# Mutating a nanobody against a Robiginitomaculum GTP-binding protein

The target was a GTP-binding protein from Robiginitomaculum sp., or possibly one domain of it: MSHVQHELVQKFPEKKEQIHNLKMNDSHFARLFDEYHELNRRVHRIESRGTDRSDETMEDIKKQRIILLDELINILEK

The starting binder was a 119-residue nanobody: QVKLEESGGGLVQAGRSLRLSCAASEHLYGFRWMGWFRQAPGKERESVAVIKFAGGDTSYADSVKGRFTISRDNAKKTLYLQMNSLKPEDTAVYYCAAELIRSPGKISWGQGTQVTVSS

Predicted complex (target, then binder):
């Protein structure tokens, strides 16, 4: 079961300190981080319940997660 | 910059229905929220219906609950407002509005579409 904080830090372990600093000091980053985390939890809940949800709904959530992750990466690579 | 273009307004008899559309120049997944607002003559602009894309929550003004439904078609980049059981007090200019994830705090507005409900 993935946690948003673990996934971003796992993807960029060399940026762990930067991620923590941005969470504390940049409200835009903190908001995006929390939203990304919430979407990750929703995907895992849907996947654990099987195939009774619409494929379109899952696809939409995954697409929004990609947008949030891309923006987080853009901020980290400044 | 995002462009929002409303359509579907007009003159309609009380009790009838109308569907508004808002075409966006950007994929809807890039919006934190989109919504419909309205402004009647001599009144302040008010929120009618909003959809938050992270989490999918919707909200409605009390005056329209049960009569209006916000929805979206992601493939067409279009937001909708289905307005049923229209009343003369629904007469207003209706605006589409949205906030992009990449531009926090900046609200993009459409030009508005007139809805007039005759008794």
């Amino acid at each position: 079961m993935s946690h948003v904080q673990h996934e971003l830090v796992q993807k960029f372990p060399e940026k762990k300190e930067q991620i923590h600093n941005l969470k504390m000091n940049d409200s835009h980053f903190a908001r995006l981080f929390d939203e990304y985390h919430e979407l990750n939890r929703r995907v895992h809940r849907i996947e654990s319940r099987g195939t009774d949800r619409s494929d379109e709904t899952m696809e939409d959530i995954k697409k929004q997660r990609i947008i949030l992750l891309d923006e987080l990466i853009n901020i980290l690579e400044k | 910059q995002v462009k929002l273009e409303e359509s579907g307004g007009g003159l309609v008899q009380a009790g009838r229905s109308l569907r508004l559309s808002c075409a966006a120049s950007e994929h809807l997944y890039g919006f934190r929220w989109m919504g419909w607002f309205r402004q009647a003559p001599g009144k302040e602009r008010e929120s009618v219906a909003v959809i938050k894309f992270a989490g999918g929550d919707t909200s409605y003004a009390d005056s329209v609950k049960g009569r209006f439904t916000i929805s979206r078609d992601n493939a067409k980049k279009t937001l909708y407002l289905q307005m049923n059981s229209l009343k003369p007090e629904d007469t207003a200019v209706y605006y589409c509005a949205a906030e992009l994830i990449r531009s926090p705090g900046k609200i993009s507005w459409g030009q508005g579409t007139q809805v007039t409900v005759s008794s």

The site lay mainly on helices. Target Arg31, Glu35, Arg42, Asp60 and Glu71 offered charged partners, target Gln64 offered hydrogen bonds, and target Leu39, Ile67 and Leu68 supplied hydrophobic surface. The nanobody approached with all three CDR loops and its framework residue Asn74. Numbering runs sequentially along each chain and follows no antibody scheme.

All structures and binding effects described here were predicted by computation, and none was measured. Each mutant was built on and compared with the running best, initially the starting design.

## 1. p.Phe31Tyr/p.Gly55Asn

Predicted affinity fell with p.Phe31Tyr/p.Gly55Asn. In CDR1, Phe31 had only grazed target Gln64, while Gly55 in CDR2 had hydrogen-bonded through its backbone to target Arg42. The mutant added polar groups at both positions, but it could not be placed reliably on the target, so the contacts offered no explanation. The starting design remained the running best.

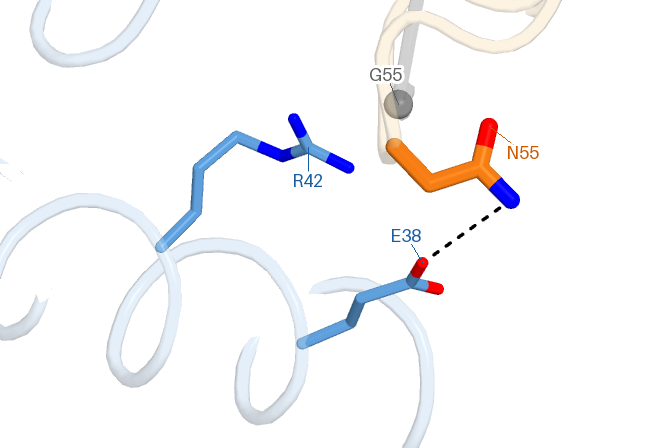
The p.Gly55Asn mutation, with the old residue in gray, the new side chain in orange, and target Glu38 and Arg42 in blue. The close-ups each come from a single predicted structure, whose polar contacts are dashed; the text counts only contacts that most of the models share.

## 2. p.Tyr29Arg/p.Ala54Lys

The pair p.Tyr29Arg/p.Ala54Lys was predicted to weaken binding and was dropped. Tyr29 in CDR1 had lain against target Asp60, Lys63, Gln64 and Ile67, hydrogen-bonding to the aspartate, and Ala54 in CDR2 had brushed target Leu39 and Gln64. No dependable binding geometry emerged. Long cationic side chains may have been poor substitutes for a ring beside a lysine and a methyl group beside a leucine.

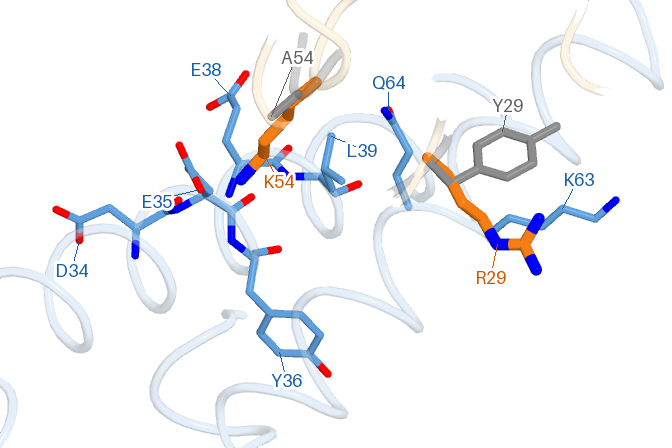
The p.Tyr29Arg/p.Ala54Lys mutant laid onto the earlier pose, with target residues including Glu35, Leu39, Lys63 and Gln64.

## 3. p.Tyr29Phe/p.Gly56Asp

With p.Tyr29Phe/p.Gly56Asp, predicted affinity was essentially unchanged, and the running best stood. Lacking the hydroxyl, Phe29 lost contact with target Asp60, though it still covered target Lys63 and Ile67 and made a backbone hydrogen bond with target Gln64. In CDR2, Asp56 formed a salt bridge to target Arg42, which the glycine had hardly reached. The loss and gain may have cancelled, or both may have mattered little.

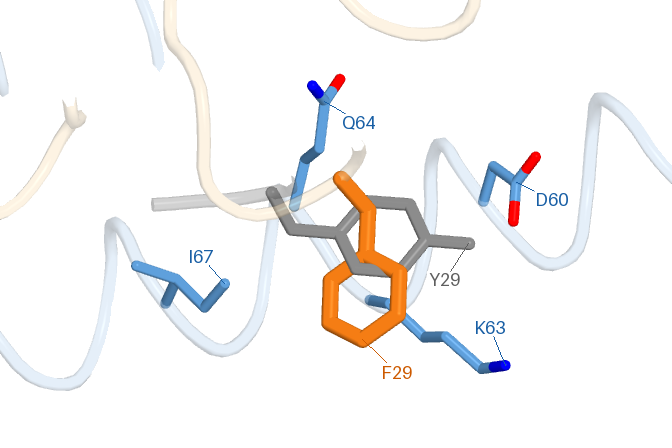
The p.Tyr29Phe mutation beside target Asp60, Lys63, Gln64 and Ile67.

## 4. p.Arg32Asn/p.Gly55Thr

The predicted effect of p.Arg32Asn/p.Gly55Thr was negative, and neither mutation was kept. Arg32 in CDR1 had formed a salt bridge with target Glu35 while resting against the like-charged target Arg31. Neutral asparagine could not supply that bridge, and branched threonine might have disturbed the CDR2 backbone bond to target Arg42. Both ideas remained conjecture, because the mutant's placement was uncertain.

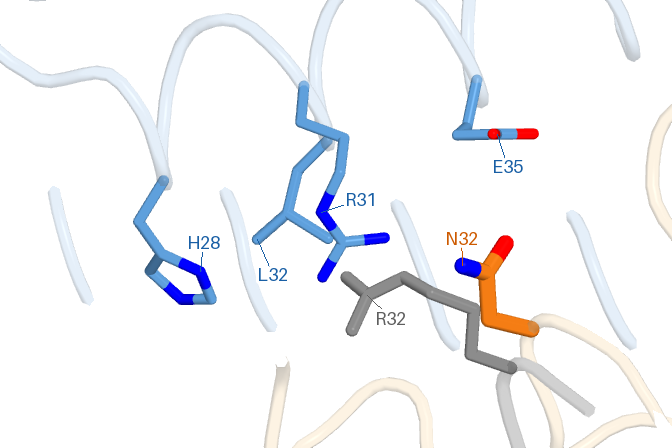
The p.Arg32Asn mutation with target His28, Arg31, Leu32 and Glu35.

## 5. p.Gly30Ser/p.Gly55Phe

Predicted affinity rose with p.Gly30Ser/p.Gly55Phe, which became the running best. Ser30 in CDR1 only skimmed target Ile67, as the glycine had. Phe55 exchanged the backbone bond to target Arg42 for packing against target Leu39, Arg42, Ile46 and Ile61, where aliphatic side chains and an arginine's flat face suit an aromatic ring.

Elsewhere in the binder, Ala54 reached target Ile61, Asp57 formed a salt bridge with target Arg42, and Arg102 met target Ile67. The new ring was the likelier source of the gain, although the mutations were not tested separately.

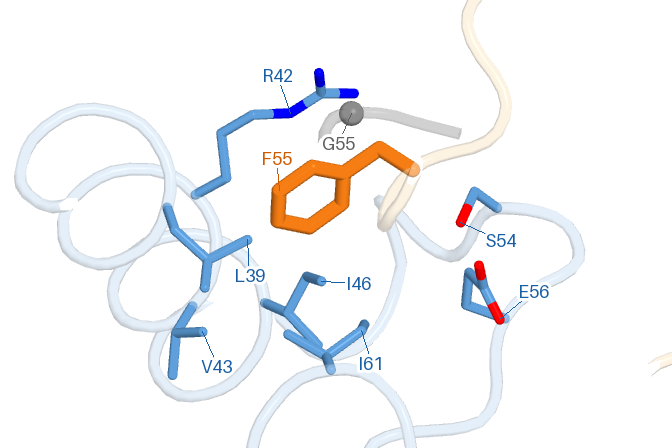
The p.Gly55Phe mutation among target residues including Leu39, Arg42, Ile46 and Ile61.

## 6. p.Arg32Trp/p.Phe53Asn

The mutant p.Arg32Trp/p.Phe53Asn was predicted to strengthen binding greatly and took over as the running best. Trp32 gave up the salt bridge to target Glu35, but it removed the like-charge pairing with target Arg31 and spread across target Arg31, Leu32, Glu35 and Leu68. In CDR2, Phe53 had scarcely met target Gln64, and Asn53 was similarly peripheral.

Binder Tyr29 and Ala54 gained packing against target Gln64, Phe55 traded target Ile46 for target Arg53, and Arg102 lost contact with target Ile67 and Asp70. Burial of the indole could have helped, as could a CDR2 relieved of a little-used ring.

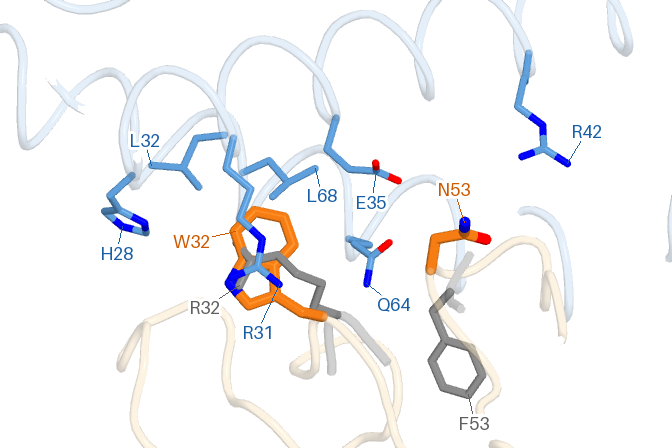
The p.Arg32Trp/p.Phe53Asn pair with target residues including Arg31, Leu32, Glu35, Gln64 and Leu68.

## 7. p.Tyr29Phe/p.Phe55Ser

Predicted affinity was far lower for p.Tyr29Phe/p.Phe55Ser, which was discarded. Ser55 offered only a backbone hydrogen bond to target Arg42, where the ring had covered target Leu39, Arg42, Arg53 and Ile61. Phe29 kept most of its packing, but binder residues 29, 31 and 54 all lost their backbone bonds with target Gln64. Since Phe29 had appeared tolerable in mutant 3, losing the CDR2 ring seemed the larger problem.

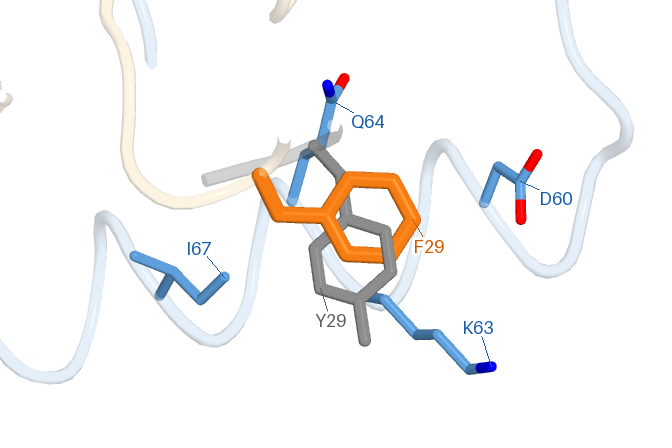
The p.Tyr29Phe mutation against target Asp60, Lys63, Gln64 and Ile67.

## 8. p.Tyr29Phe/p.Asp57Glu

Together, p.Tyr29Phe/p.Asp57Glu were predicted to destabilize the complex and were set aside. Asp57 in CDR2 had formed a salt bridge with target Arg42, whereas the longer Glu57 found no lasting partner, suggesting that geometry mattered as well as charge. Phe29 retained the tyrosine's packing, yet the backbone bonds between target Gln64 and binder residues 29, 31 and 54 disappeared again.

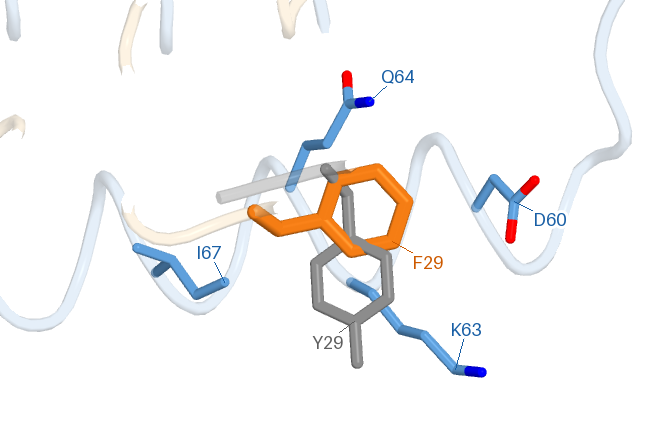
Target Asp60, Lys63, Gln64 and Ile67 around the p.Tyr29Phe mutation.

## 9. p.Trp32Arg/p.Phe55Ser

With p.Trp32Arg/p.Phe55Ser, predicted affinity fell steeply, leaving the running best in place. Arg32 recovered its salt bridge to target Glu35, along with its proximity to target Arg31, and lost the indole's contacts with target Leu32 and Leu68. Ser55 touched only target Glu38, and Ala54 left target Ile61 and Gln64 for target Glu35 and Arg42. CDR2 appeared to have slipped, and a new salt bridge from framework Arg72 to target Glu56 did not compensate.

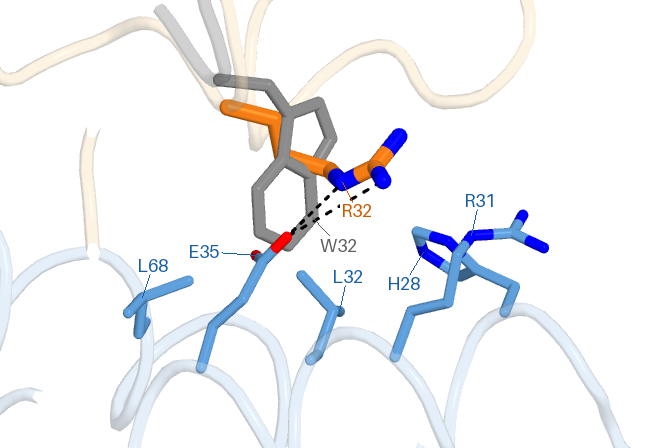
The p.Trp32Arg mutation with target His28, Arg31, Leu32, Glu35 and Leu68.

## 10. p.Phe55Trp/p.Arg102Tyr

The combination p.Phe55Trp/p.Arg102Tyr had a negative predicted effect and was not retained. Trp55 kept target Leu39 and Arg42 but missed target Arg53 and Ile61, so the larger ring apparently fitted less well. In CDR3, Tyr102 still leaned on target Glu71 but could not reproduce the arginine's salt bridge. Binder Tyr29 also lost its packing against target Asp60.

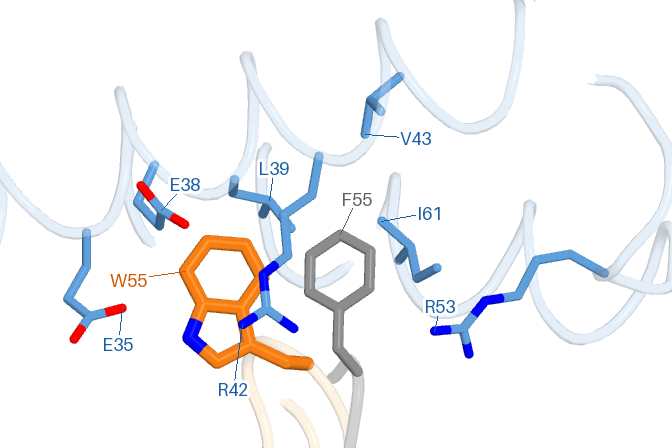
The p.Phe55Trp mutation near target residues including Leu39, Arg42, Arg53 and Ile61.

## 11. p.Phe55Glu/p.Glu99Gln

Introducing p.Phe55Glu/p.Glu99Gln was predicted to weaken binding severely, so the running best was unchanged. Glu99 in CDR3 had formed a salt bridge with target Arg31, which a neutral amide could not maintain. A carboxylate at binder position 55 would presumably have been costly to bury against target Leu39 and Ile61, even with arginines nearby. There was no trustworthy model of the complex to check either idea.

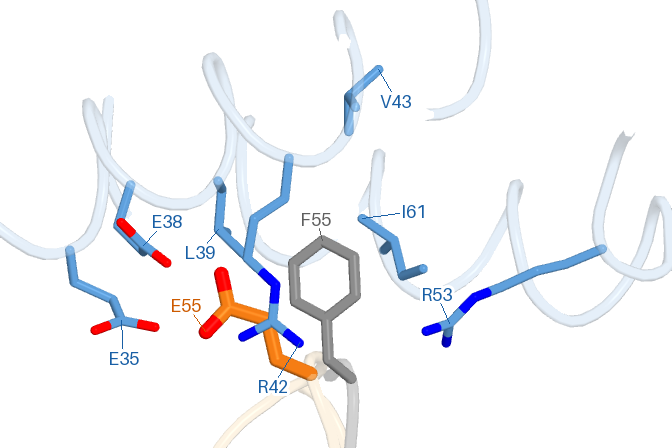
The p.Phe55Glu mutation laid onto the earlier pose, with target residues including Leu39, Arg42, Arg53 and Ile61.

## 12. p.Ser30Arg/p.Glu99Asp

For p.Ser30Arg/p.Glu99Asp, predicted affinity was much lower, and the mutant was dropped. Arg30 packed against target Ile67, which the serine had only brushed, Asp99 preserved the salt bridge to target Arg31, and Phe55 regained target Ile46. These contacts did not explain the decline.

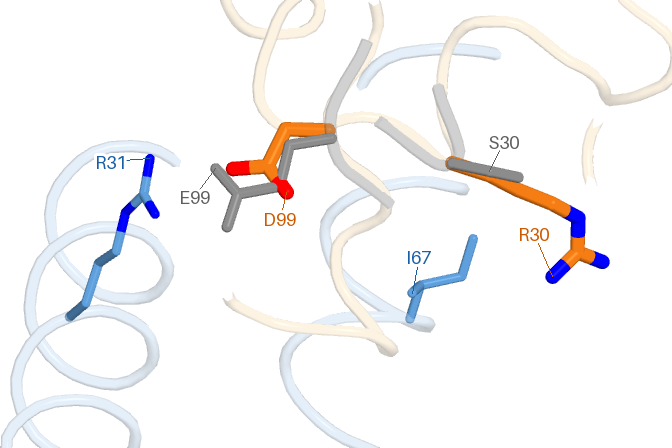
The p.Ser30Arg/p.Glu99Asp pair with target Arg31 and Ile67.

## 13. p.Tyr29Arg/p.Ile101Thr

The predicted effect of p.Tyr29Arg/p.Ile101Thr was strongly negative, and neither mutation went forward. Ile101 in CDR3 had nestled against target Gln64, Ile67 and Leu68, next to the stretch of helix covered by binder Tyr29. The mutant found no convincing orientation. Both substitutions put more polar groups against target Ile67, which plausibly undermined the hydrophobic packing there.

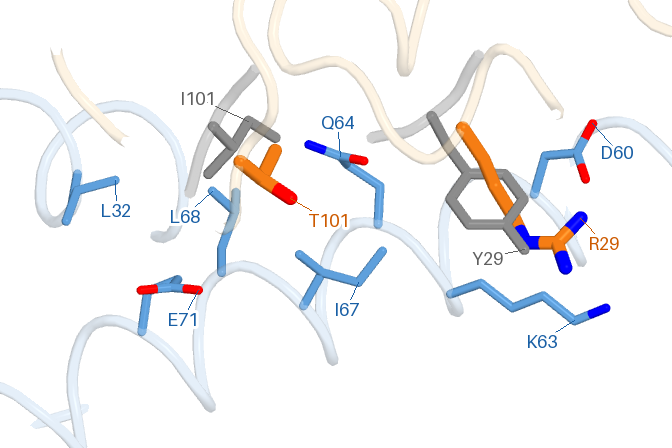
The p.Tyr29Arg/p.Ile101Thr pair with target residues including Asp60, Lys63, Gln64, Ile67 and Leu68.

## 14. p.Phe55Tyr/p.Pro104His

Predicted affinity fell with p.Phe55Tyr/p.Pro104His, and the running best held. Tyr55 hydrogen-bonded to target Glu35 and lay against target Glu35, Glu38, Leu39 and Arg42, abandoning target Arg53 and Ile61. Its hydroxyl may have drawn the ring toward polar partners, and neighboring Ala54 lost its packing with target Ile61 and Gln64. In CDR3, His104 contacted target His28 as the proline had, though losing proline's rigidity might also have cost something.

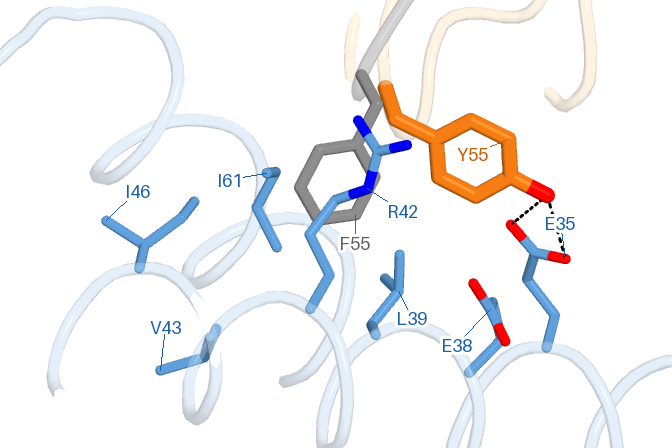
The p.Phe55Tyr mutation among target residues including Glu35, Glu38, Leu39, Arg42 and Ile61.

## 15. p.Tyr29Thr/p.Glu99Tyr

The mutant p.Tyr29Thr/p.Glu99Tyr was predicted to destabilize the complex greatly and was discarded. Its binding mode was unresolved, leaving only the old contacts as a guide. Threonine was probably too short to span target Asp60 through Ile67 as Tyr29 had, and Tyr99 lacked the charge for a salt bridge with target Arg31.

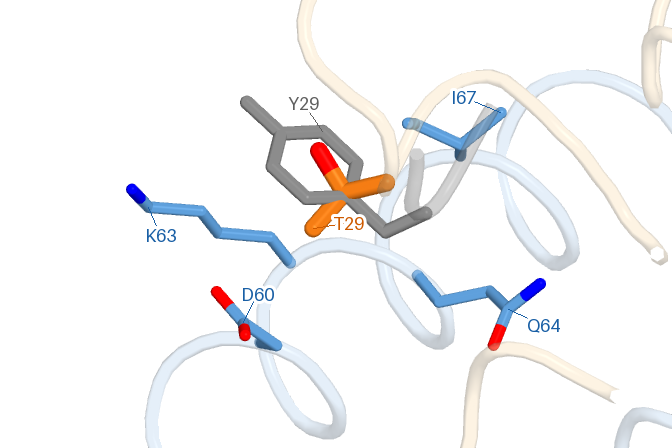
The p.Tyr29Thr mutation beside target Asp60, Lys63, Gln64 and Ile67.

## 16. p.Asn53Phe/p.Phe55Gly

Restoring the starting CDR2 with p.Asn53Phe/p.Phe55Gly gave lower predicted affinity, so the reversion was not kept. Gly55 made a backbone hydrogen bond with target Gln64 but surrendered all the ring's packing, and Ala54 lost target Ile61. Phe53 now lay against target Gln64 and Leu68, with a backbone bond to the glutamine. That may have partly offset the loss, since the decline was milder than in either Ser55 mutant.

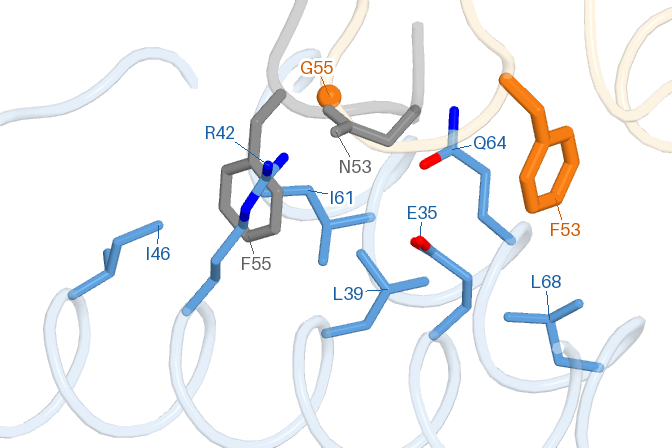
The p.Asn53Phe/p.Phe55Gly pair with target residues including Leu39, Arg42, Ile61, Gln64 and Leu68.

## 17. p.Phe31Gln/p.Phe55Tyr

With p.Phe31Gln/p.Phe55Tyr, predicted affinity fell sharply, and the mutant was set aside. It could not be positioned with any certainty. Tyr55 may again have fitted poorly where Phe55 had met target Leu39 and Ile61. Phe31 had engaged target Gln64 through a backbone hydrogen bond, so its ring might have mattered indirectly, by shaping CDR1.

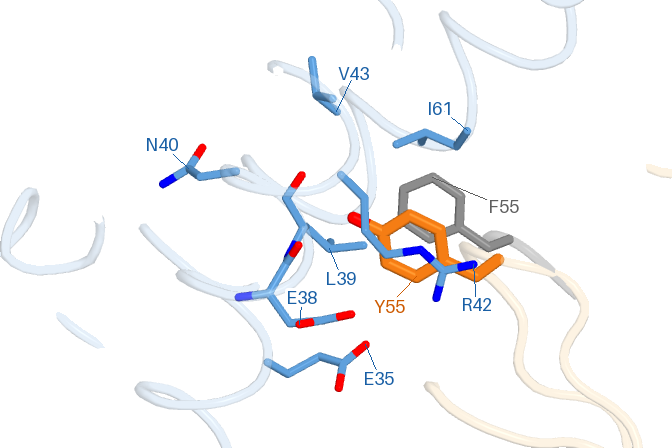
The p.Phe55Tyr mutation laid onto the earlier pose, with target residues including Glu35, Leu39, Arg42 and Ile61.

## 18. p.Trp32Arg/p.Arg102His

The pair p.Trp32Arg/p.Arg102His was predicted to stabilize the complex and became the running best. His102 replaced the salt bridge to target Glu71 with a hydrogen bond and extended its packing to target Ile67 and Asp70, suggesting that a compact polar ring suited this mixed surface. Arg32 lost target Leu68 and again sat near the positive target Arg31, but it bridged to target Glu35 and, unlike in mutant 9, held on to target Leu32.

Binder Pro104 also reached target Leu32, while Tyr29 lost packing with target Gln64 and Phe55 with target Arg53. Neither mutation could be credited alone, but tryptophan at binder position 32 was evidently dispensable.

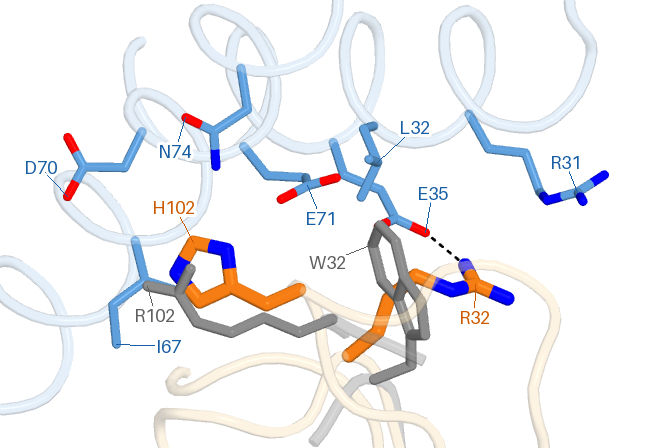
The p.Trp32Arg/p.Arg102His pair with target residues including Arg31, Leu32, Glu35, Ile67, Asp70 and Glu71.

## 19. p.Trp33Ala/p.Asn53Phe

Predicted affinity was far lower with p.Trp33Ala/p.Asn53Phe, which was not adopted. Neither Trp33 nor Ala33 in CDR1 had a persistent target contact, and binder residue 53 stayed marginal, near target Gln64. Pro104 lost target Leu32 while Tyr29 regained packing with target Gln64, hardly enough to explain the result. Trp33 may have supported the loops from within the nanobody, or Phe53 may have been unfavorable itself.

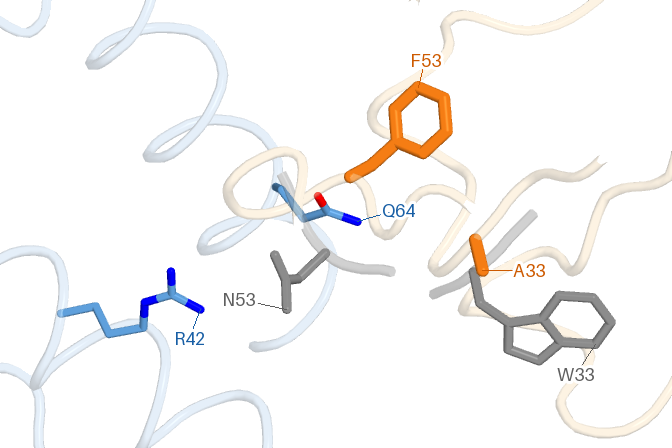
The p.Trp33Ala/p.Asn53Phe pair with target Arg42 and Gln64.

## The final design and what the target wants

The best design overall was mutant 18, which differed from the start by p.Gly30Ser/p.Phe53Asn/p.Gly55Phe/p.Arg102His. Its predicted affinity was far higher than the starting design's, and its interface was modelled with moderate confidence.

Its sequence was: QVKLEESGGGLVQAGRSLRLSCAASEHLYSFRWMGWFRQAPGKERESVAVIKNAFGDTSYADSVKGRFTISRDNAKKTLYLQMNSLKPEDTAVYYCAAELIHSPGKISWGQGTQVTVSS

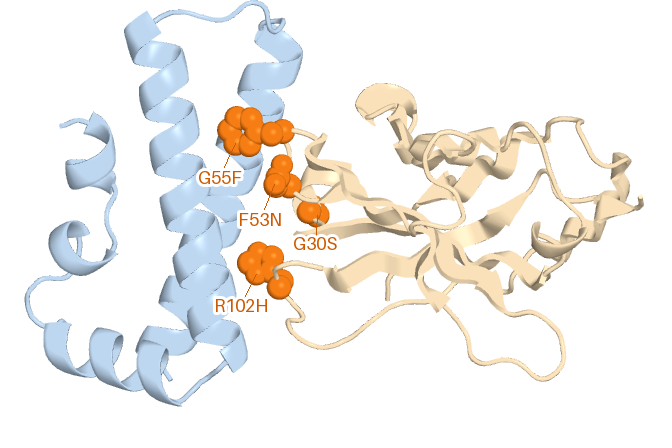
The whole final complex, with the target in pale blue, the binder in pale orange and the side chains that differ from the start as orange spheres.

Because mutations came in pairs, preferences at single positions remained inferences. The predictions most consistently favored phenylalanine at binder position 55, against target Leu39, Arg42 and Ile61. Every mutant that replaced it, even with another aromatic residue, had lower predicted affinity. Around it, the favored CDR2 had asparagine at 53, a small Ala54 against target Ile61 and Gln64, and Asp57 paired with target Arg42.

Along the target helix from Asp60 to Glu71, the predictions favored an aromatic ring at binder position 29, preferably tyrosine, a hydrophobic Ile101 and a compact, hydrogen-bonding His102, with backbone bonds from CDR1 and CDR2 to target Gln64. Binder position 32 accommodated arginine or tryptophan, both large enough to cover target Arg31, Leu32 and Glu35, while Pro104 rested on target His28.

The changes to avoid, on these predictions, were making the binder's packing residues 29, 55 and 101 small, polar or charged, and putting long cationic side chains at its positions 30 or 54. The predictions also favored leaving binder Phe31, Trp33 and Glu99 alone, even though their direct contacts with the target were modest or absent.